# Mutating a minibinder against BimA

The target is Burkholderia intracellular motility A (BimA).

Target sequence: MSDRAQTVSVGAAGSERQITNVAAGTQDTDMVNVNQLNDAVSSANSYTDQQVGAMQGAVNGVARNAYSGIAAATAMAMVPNIDQDKTMSVGVGGASYQGYAAAAVAVNLRVTQNLVLKAGAGTSRNGTVYGANASYRW

Starting binder: DNLSEEERMTLRAFKIALNIMISIIEALIKMLKEKIKHDDGDKKKERKKLIKRLQKYLAIFQGWRAIVNALL

Modelled complex:
Amino acid sequence: MSDRAQTVSVGAAGSERQITNVAAGTQDTDMVNVNQLNDAVSSANSYTDQQVGAMQGAVNGVARNAYSGIAAATAMAMVPNIDQDKTMSVGVGGASYQGYAAAAVAVNLRVTQNLVLKAGAGTSRNGTVYGANASYRW
Amino acid sequence: DNLSEEERMTLRAFKIALNIMISIIEALIKMLKEKIKHDDGDKKKERKKLIKRLQKYLAIFQGWRAIVNALL
């Protein structure tokens, strides 16, 4: 006789009993067997591995985009400014970061003796950066 | 015609740089043309001279852009 109303006790503490030949449960209040539990755990593990793999792929994608941006920005930084006695120039720069090569181009224009404009862009496999500046000298 | 990936990357960067510079020059010309409406004789003359120089440079950059587009 169980201590709890509306319950069945199969054994006692330290003297537990197994129930064998349990068919797979199909309804909400059925018992489940060990095969069903193993299947559920296997499915949960498979889903988890799939999600972790997808997240690792996303993280790697972000890293590749960041490496491309860094390489492109570095290439832009390597493009020289215009000499004082010139009106126009075009410059090319290159860089590599974490195996990502980048090329950059900038153009300079001396608008007046005191005012120089620069515009440039850098490209790498997974990204493009661009920018401009103005420089006033006196 | 048969460009390497490095060459394509460089030309695309050049095209972007040219487009930015062209846009800046166009904006400067527009602003100078508005300021001329309120200038007196000496300032007006100087700004007209600057507009002419900027128009010359604009044409040069537009020419380079056309060449880059033809190569891509």
């Amino acid at each position: 006789m169980s201590d709890r109303a509306q319950t069945v006790s199969v054994g006692a503490a330290g003297s537990e009993r197994q129930i064998t030949n349990v068919a797979a449960g199909t309804q909400d209040t059925d018992m489940v067997n060990v095969n069903q539990l193993n299947d559920a755990v296997s499915s949960a593990n498979s889903y988890t591995d799939q999600q972790v793999g997808a997240m690792q792929g996303a993280v790697n994608g972000v890293a590749r985009n960041a490496y491309s941006g860094i390489a492109a920005a570095t290439a832009m930084a390597m493009v020289p400014n215009i000499d004082q006695d010139k009106t126009m120039s075009v410059g090319v720069g290159g860089a590599s970061y974490q195996g990502y090569a980048a090329a950059a181009v900038a153009v300079n224009l001396r608008v007046t003796q005191n005012l120089v404009l620069k515009a440039g862009a850098g490209t790498s496999r997974n990204g493009t950066v661009y920018g401009a500046n103005a420089s006033y000298r006196w | 015609d048969n460009l390497s990936e490095e060459e394509r990357m460089t030309l695309r960067a050049f095209k972007i740089a040219l487009n930015i510079m062209i846009s800046i020059i166009e904006a400067l010309i527009k602003m100078l043309k508005e300021k001329i409406k309120h200038d007196d004789g000496d300032k007006k003359k100087e700004r007209k001279k600057l507009i002419k120089r900027l128009q010359k440079y604009l044409a040069i950059f537009q020419g380079w852009r056309a060449i880059v587009n033809a190569l891509l």

All structures and mutation effects here are inferred from computational predictions of the complex, not measured.

## Round 1: F14Y

What does a hydroxyl on F14, in the binder's first helix, do?

Prediction: The design ranks about level with the start, which remains the incumbent. Both rings lie against target V90, V105 and V107, so this valine patch seems to tolerate the hydroxyl without benefiting from it.

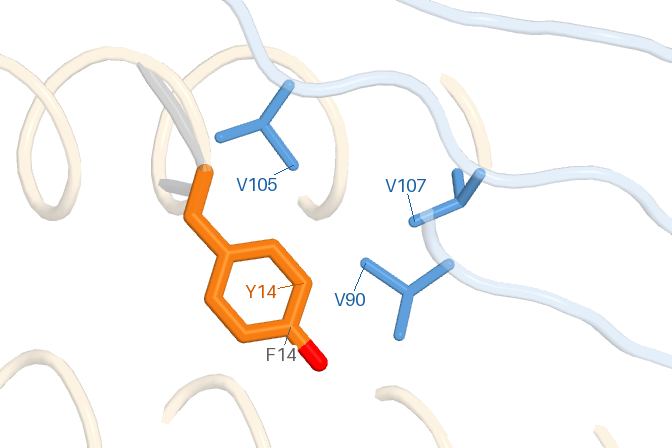
F14Y beside target V90, V105 and V107, with the old side chain gray, the new one orange and target residues blue. Dashes in these pictures mark polar contacts in a single prediction; the discussion ignores those that don't recur across predictions.

## Round 2: K35A/R47N

What follows from removing a positive charge from each binder helix?

Prediction: The pair is expected to help, and both mutations are kept. Neither position has a steady contact with BimA before or after, so the contacts leave the gain unexplained.

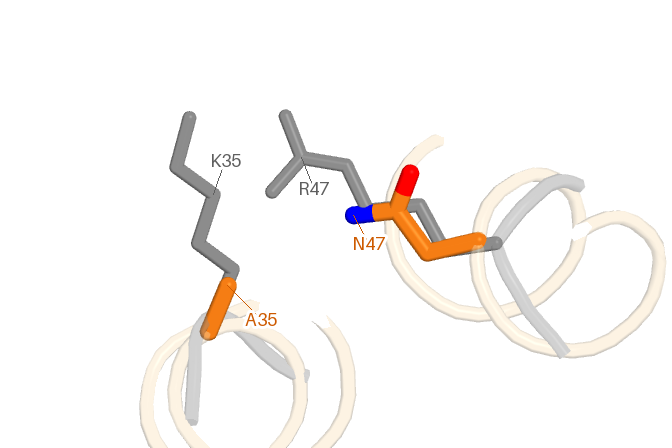
K35A/R47N, with no target residue near enough to draw.

## Round 3: A13I/F14L

Can the first helix trade bulk between neighbors, enlarging A13 and shrinking F14?

Prediction: This ranks far below the incumbent. I13 keeps alanine's contacts with target A104, V105 and A121 and adds T123, but L14 retains only V105 of the valine patch. Binder M9 also loses target A102. Crowding at 13, the missing ring at 14, or both could be responsible.

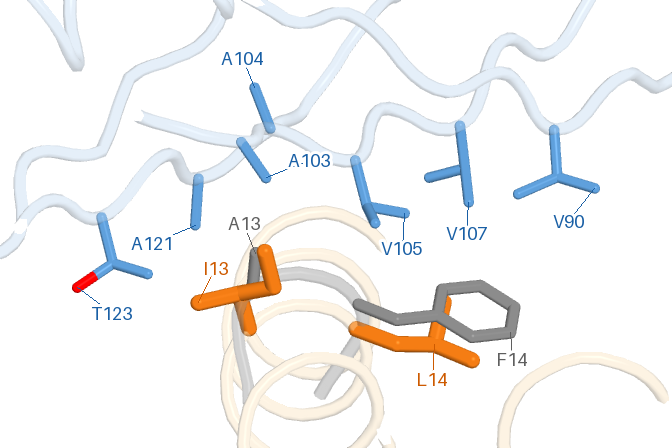
A13I/F14L among target V90, A104, V105, V107, A121 and T123.

## Round 4: A27G

Does the methyl group of A27, in the binder's first helix, matter?

Prediction: Removing it is expected to make little difference, and the incumbent stays. Glycine generally weakens helices, but seems tolerated here, where neither residue steadily touches BimA.

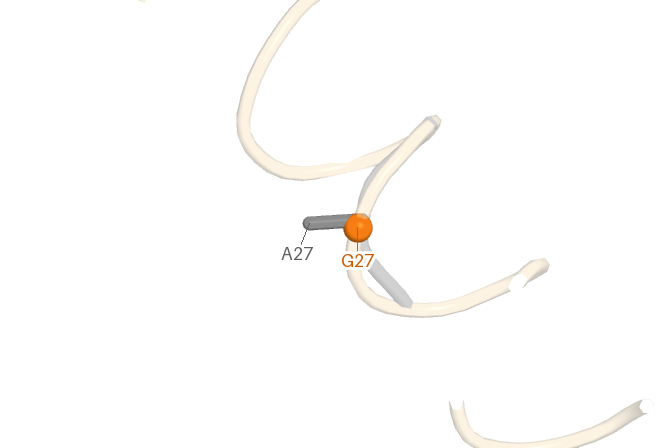
A27G, with no target residue close enough to show.

## Round 5: F14I/L50R/L54I/F61Y

What if binder F14 becomes isoleucine while the second helix changes at 50, 54 and 61?

Prediction: The set is predicted to destabilize the complex greatly. In the incumbent, F14 covers the valine patch, L54 and, marginally, L50 meet target V111, and F61 rests on target M88, V107 and L109. The variant cannot be placed reliably. Losing a ring and bringing polar groups to a greasy surface are plausible causes, though no mutation can be singled out.

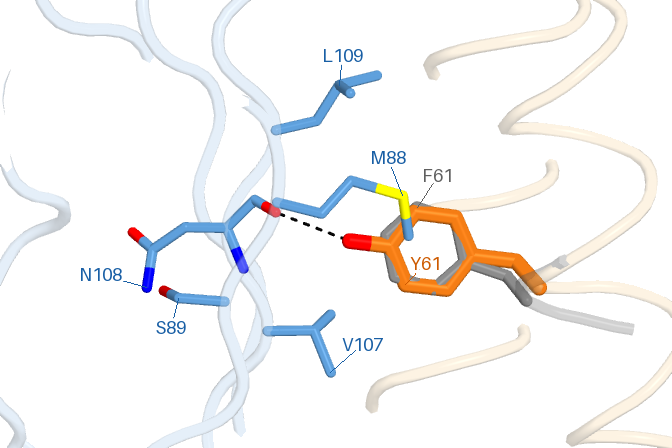
F61Y near target M88, V107 and L109.

## Round 6: L18A/I20M

How does the first helix fare with a shorter residue at 18 and a longer one at 20?

Prediction: It ranks lower. A18 gives up a faint contact with target V107, while M20 keeps target A119 and Y130 and extends to G131 and A132. The added reach may not repay methionine's flexibility or the loss of leucine.

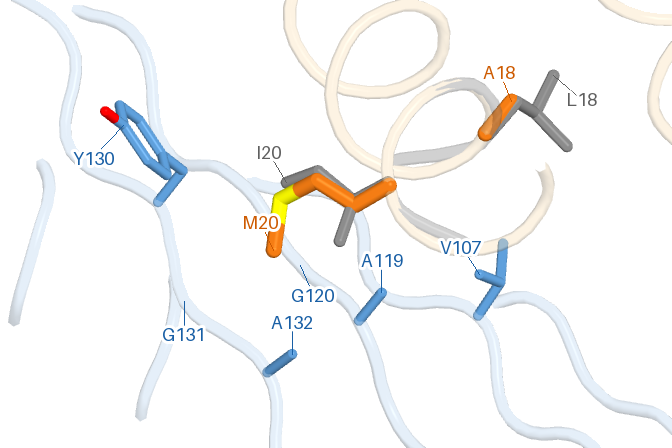
L18A/I20M with target V107, A119, Y130, G131 and A132.

## Round 7: I16L

Is leucine interchangeable with its isomer at position 16 of the first helix?

Prediction: The swap is expected to hurt. Both residues touch target A121 and Y130, but binder A13 loses target A104. Moving the side chain's branch point may subtly alter how the helix sits on the strands.

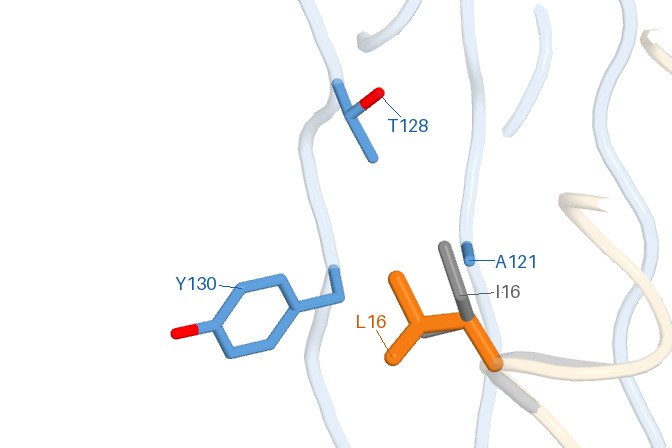
I16L beside target A121, T128 and Y130.

## Round 8: E6T/I36V/F61M/I67G

What happens when second-helix F61 becomes methionine, alongside three mutations away from the interface?

Prediction: Together they are predicted to stabilize the complex, and all four enter the incumbent. Where F61 touches target M88, V107 and L109, M61 touches only M88. Binder W64 now reaches that same methionine, while binder Y57 loses target T87. A flexible residue at 61 may let the tryptophan settle in, but the other mutations could contribute despite having no steady target contact.

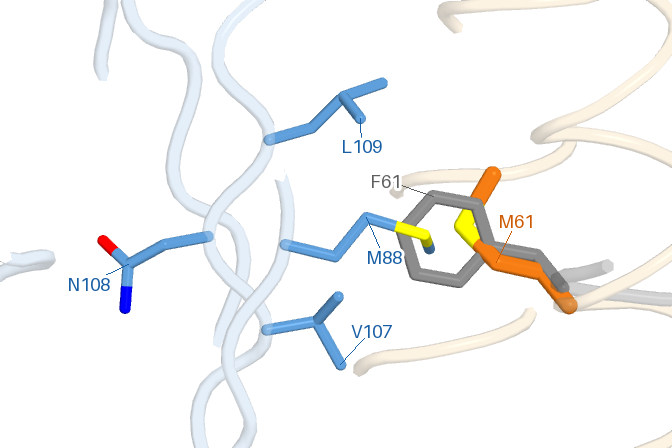
F61M beside target M88, V107 and L109.

## Round 9: A27G

How does glycine at binder position 27 behave in the new incumbent?

Prediction: The ranking again hardly moves, and alanine stays. Position 27 still has no steady partner on BimA. Binder L50 picks up target T112, with no evident benefit.

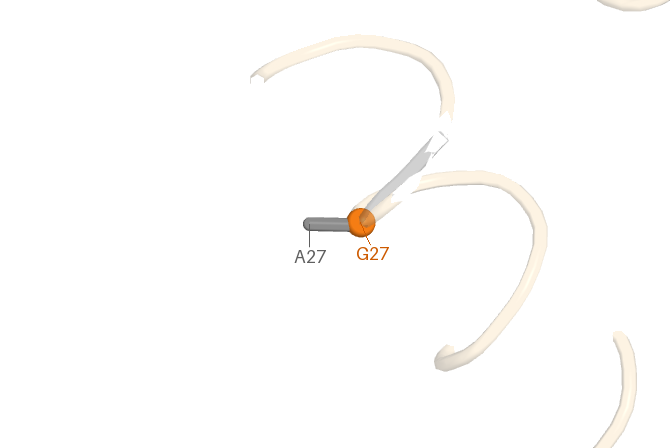
A27G, with no target residue within drawing range.

## Round 10: E5A/I60V

What comes of trimming E5 in the first helix and I60 in the second?

Prediction: The pair is expected neither to help nor to hurt, and is not kept. A5 loses a glancing contact with target R125, and V60 preserves isoleucine's contact with target M88. Binder T10 gains target V92, and binder Y57 gains target T87 and a hydrogen bond to the R110 backbone. Extra contacts need not improve a design.

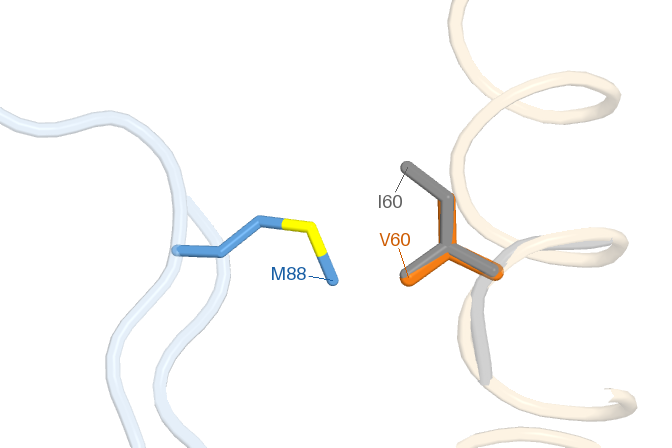
I60V next to target M88.

## Round 11: M61L

Can leucine stand in for methionine at 61 in the second helix?

Prediction: The two rank about equally, so M61 remains. Each leans on target M88, and with leucine, binder Y57 hydrogen-bonds to the backbone of target R110. Either aliphatic side chain appears adequate here.

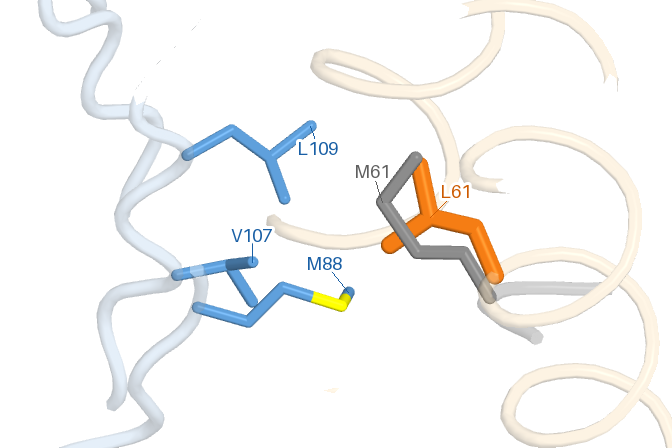
M61L with target M88, V107 and L109.

## Round 12: L18F

What does an aromatic ring do at first-helix position 18, on the edge of the interface?

Prediction: It is expected to hurt badly. L18 only grazes target V107, whereas F18 packs against it, as does binder M61. Meanwhile binder F14 loses V107 and gains target V92. The new ring may be displacing F14 from its preferred seat.

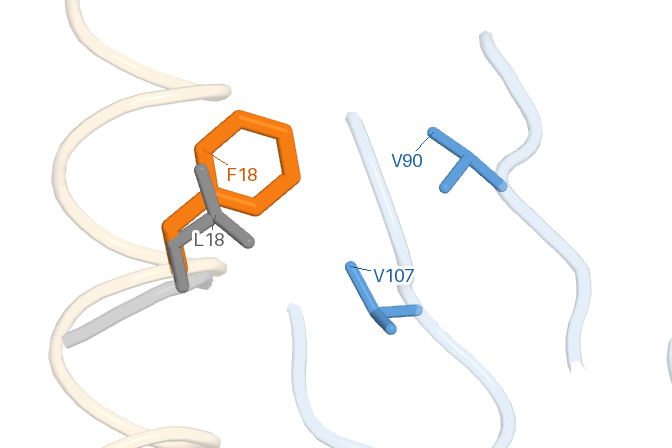
L18F near target V90 and V107.

## Round 13: A13T/I20M/Y57F/M61N

What if two interface residues change in each binder helix?

Prediction: The variant ranks far lower, with no dependable placement on BimA. In the incumbent, A13 faces target A104, V105 and A121, I20 meets target A119 and Y130, and Y57 and M61 share target M88. Polar threonine and asparagine may suit these nonpolar sites poorly, though their effects cannot be separated from those of I20M and Y57F.

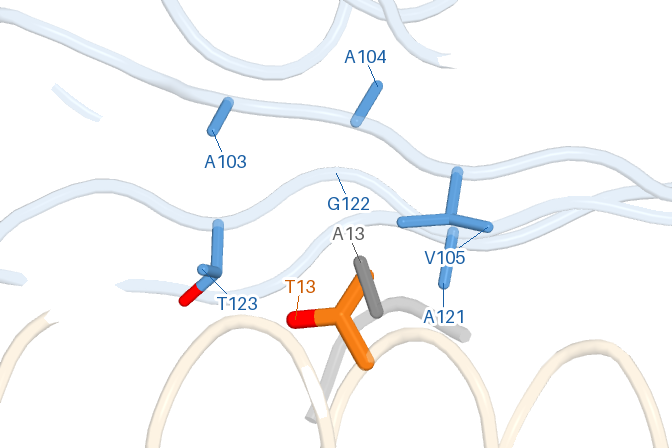
A13T among target A104, V105, A121 and T123.

## Round 14: E5P/A13V/I16P/Y57L

How do two prolines and a valine in the first helix combine with leucine at 57 in the second?

Prediction: They are predicted to destabilize the complex severely, and its geometry becomes uncertain. Proline lacks the backbone NH that a helix uses for hydrogen bonding, so it may distort the stretch where I16 meets target A121 and Y130. Valine could also crowd position 13, and Y57L removes a ring from target M88 and L109.

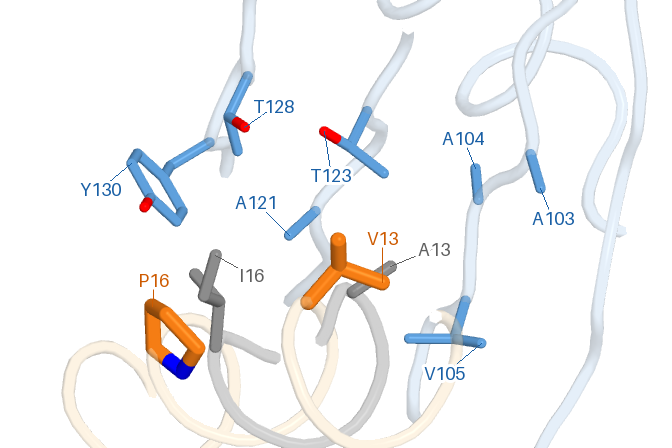
A13V/I16P facing target A104, V105, A121 and Y130.

## Round 15: I25V

What is the effect of taking one carbon from I25 in the first helix?

Prediction: The design ranks higher and becomes the incumbent. I25 presses on target L109, whereas V25 just brushes it. Binder Y57 gains packing with target T87 and R110 and a hydrogen bond to the R110 backbone, while binder M61 leaves target M88. The smaller residue may let the second helix settle better. That hydrogen bond also appears in rounds 10 and 11 without a gain, so it is unlikely to be the whole explanation.

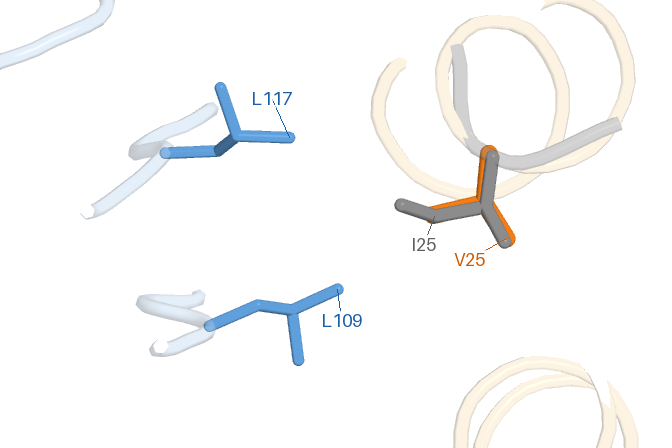
I25V beside target L109 and L117.

## Round 16: R12Y/F14W

How does the first helix respond to more aromatic bulk at 12 and 14?

Prediction: The combination is expected to hurt. Y12 makes fuller contact with target T123 than arginine does, but W14 holds only target V90 and V105. As in rounds 3 and 12, a poorer result accompanies position 14 losing target V107, although R12Y may share the blame.

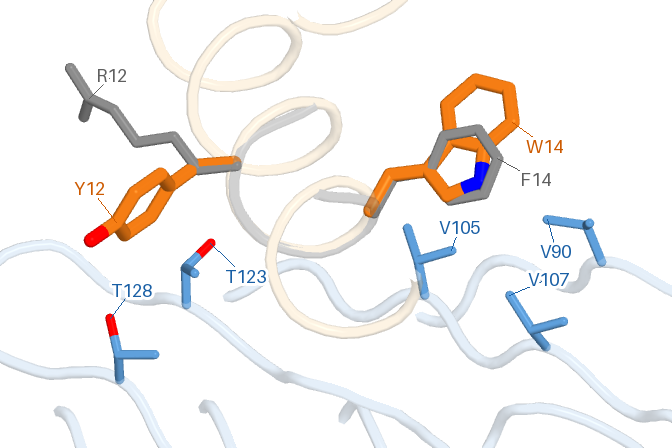
R12Y/F14W with target V90, V105, V107 and T123.

## Round 17: A17L

What happens when A17, midway along the first helix, becomes leucine?

Prediction: This single mutation ranks far below the incumbent. A17 sits against target G120, which has no side chain and allows a close approach. The variant has no trustworthy pose, but leucine probably needs more room than this spot offers.

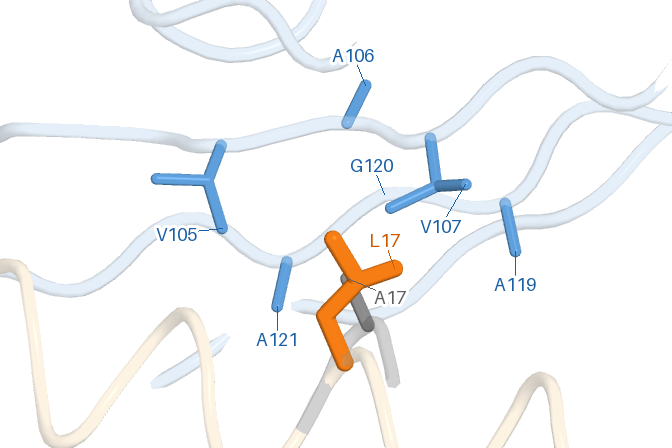
A17L opposite target V105, V107, A119, G120 and A121.

## Round 18: R12E/A17G/M21G/L54Q

What about two glycines and a charge reversal in the first helix, plus glutamine at 54 in the second?

Prediction: A large destabilization is predicted, and the binder's position is left unresolved. The glycines remove A17's methyl from target G120 and M21's long side chain from target V107, L109, L117, K118 and A119. L54Q makes a partner of target V111 polar, and R12E alters a residue that skims target T123. Lost packing and a floppier helix are likely contributors.

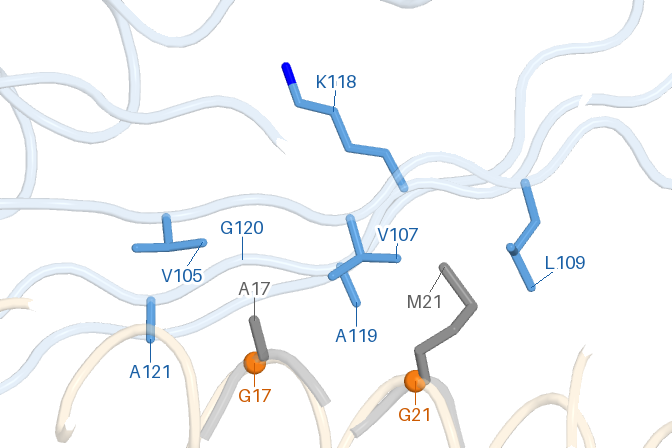
A17G/M21G laid onto the earlier design's pose, near target V107, L109, K118, A119 and G120.

## Which design comes out best?

The incumbent from round 15 ranks far higher than the start and has a confidently predicted interface. It carries E6T/I25V/K35A/I36V/R47N/F61M/I67G.

Final binder: DNLSETERMTLRAFKIALNIMISIVEALIKMLKEAVKHDDGDKKKENKKLIKRLQKYLAIMQGWRAGVNALL

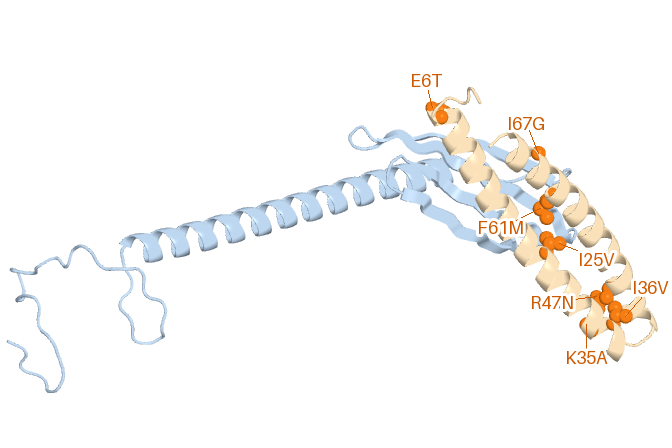
The final complex, with BimA pale blue, the binder pale orange and side chains that differ from the start as orange spheres.

## What does BimA want from a binder?

The predictions favor helices that lay a closely fitted, nonpolar face across BimA's strands. On the first helix, that means alanine at 13 and 17, where the target comes close, and phenylalanine or tyrosine at 14 to span target V90, V105 and V107. Isoleucines at 16 and 20 meet target Y130, and a long hydrophobic residue, M21, bridges the strands carrying target V107 and A119.

On the second helix, the favored design sets L50 and L54 against target V111 and gathers Y57, I60 and W64 around target M88. Binder R53 and Y57 hydrogen-bond to the backbones of target V111 and R110, respectively. Methionine or leucine serves at 61, and isoleucine or valine at 60. Across on the first helix, valine is preferred to isoleucine at 25.

The predictions disfavor added bulk at 17 or 18 and leucine at 16. Less directly, combined mutations argue against enlarging A13, pulling position 14 off target V107, making the nonpolar face polar, or putting proline or glycine in the first helix's contact stretch.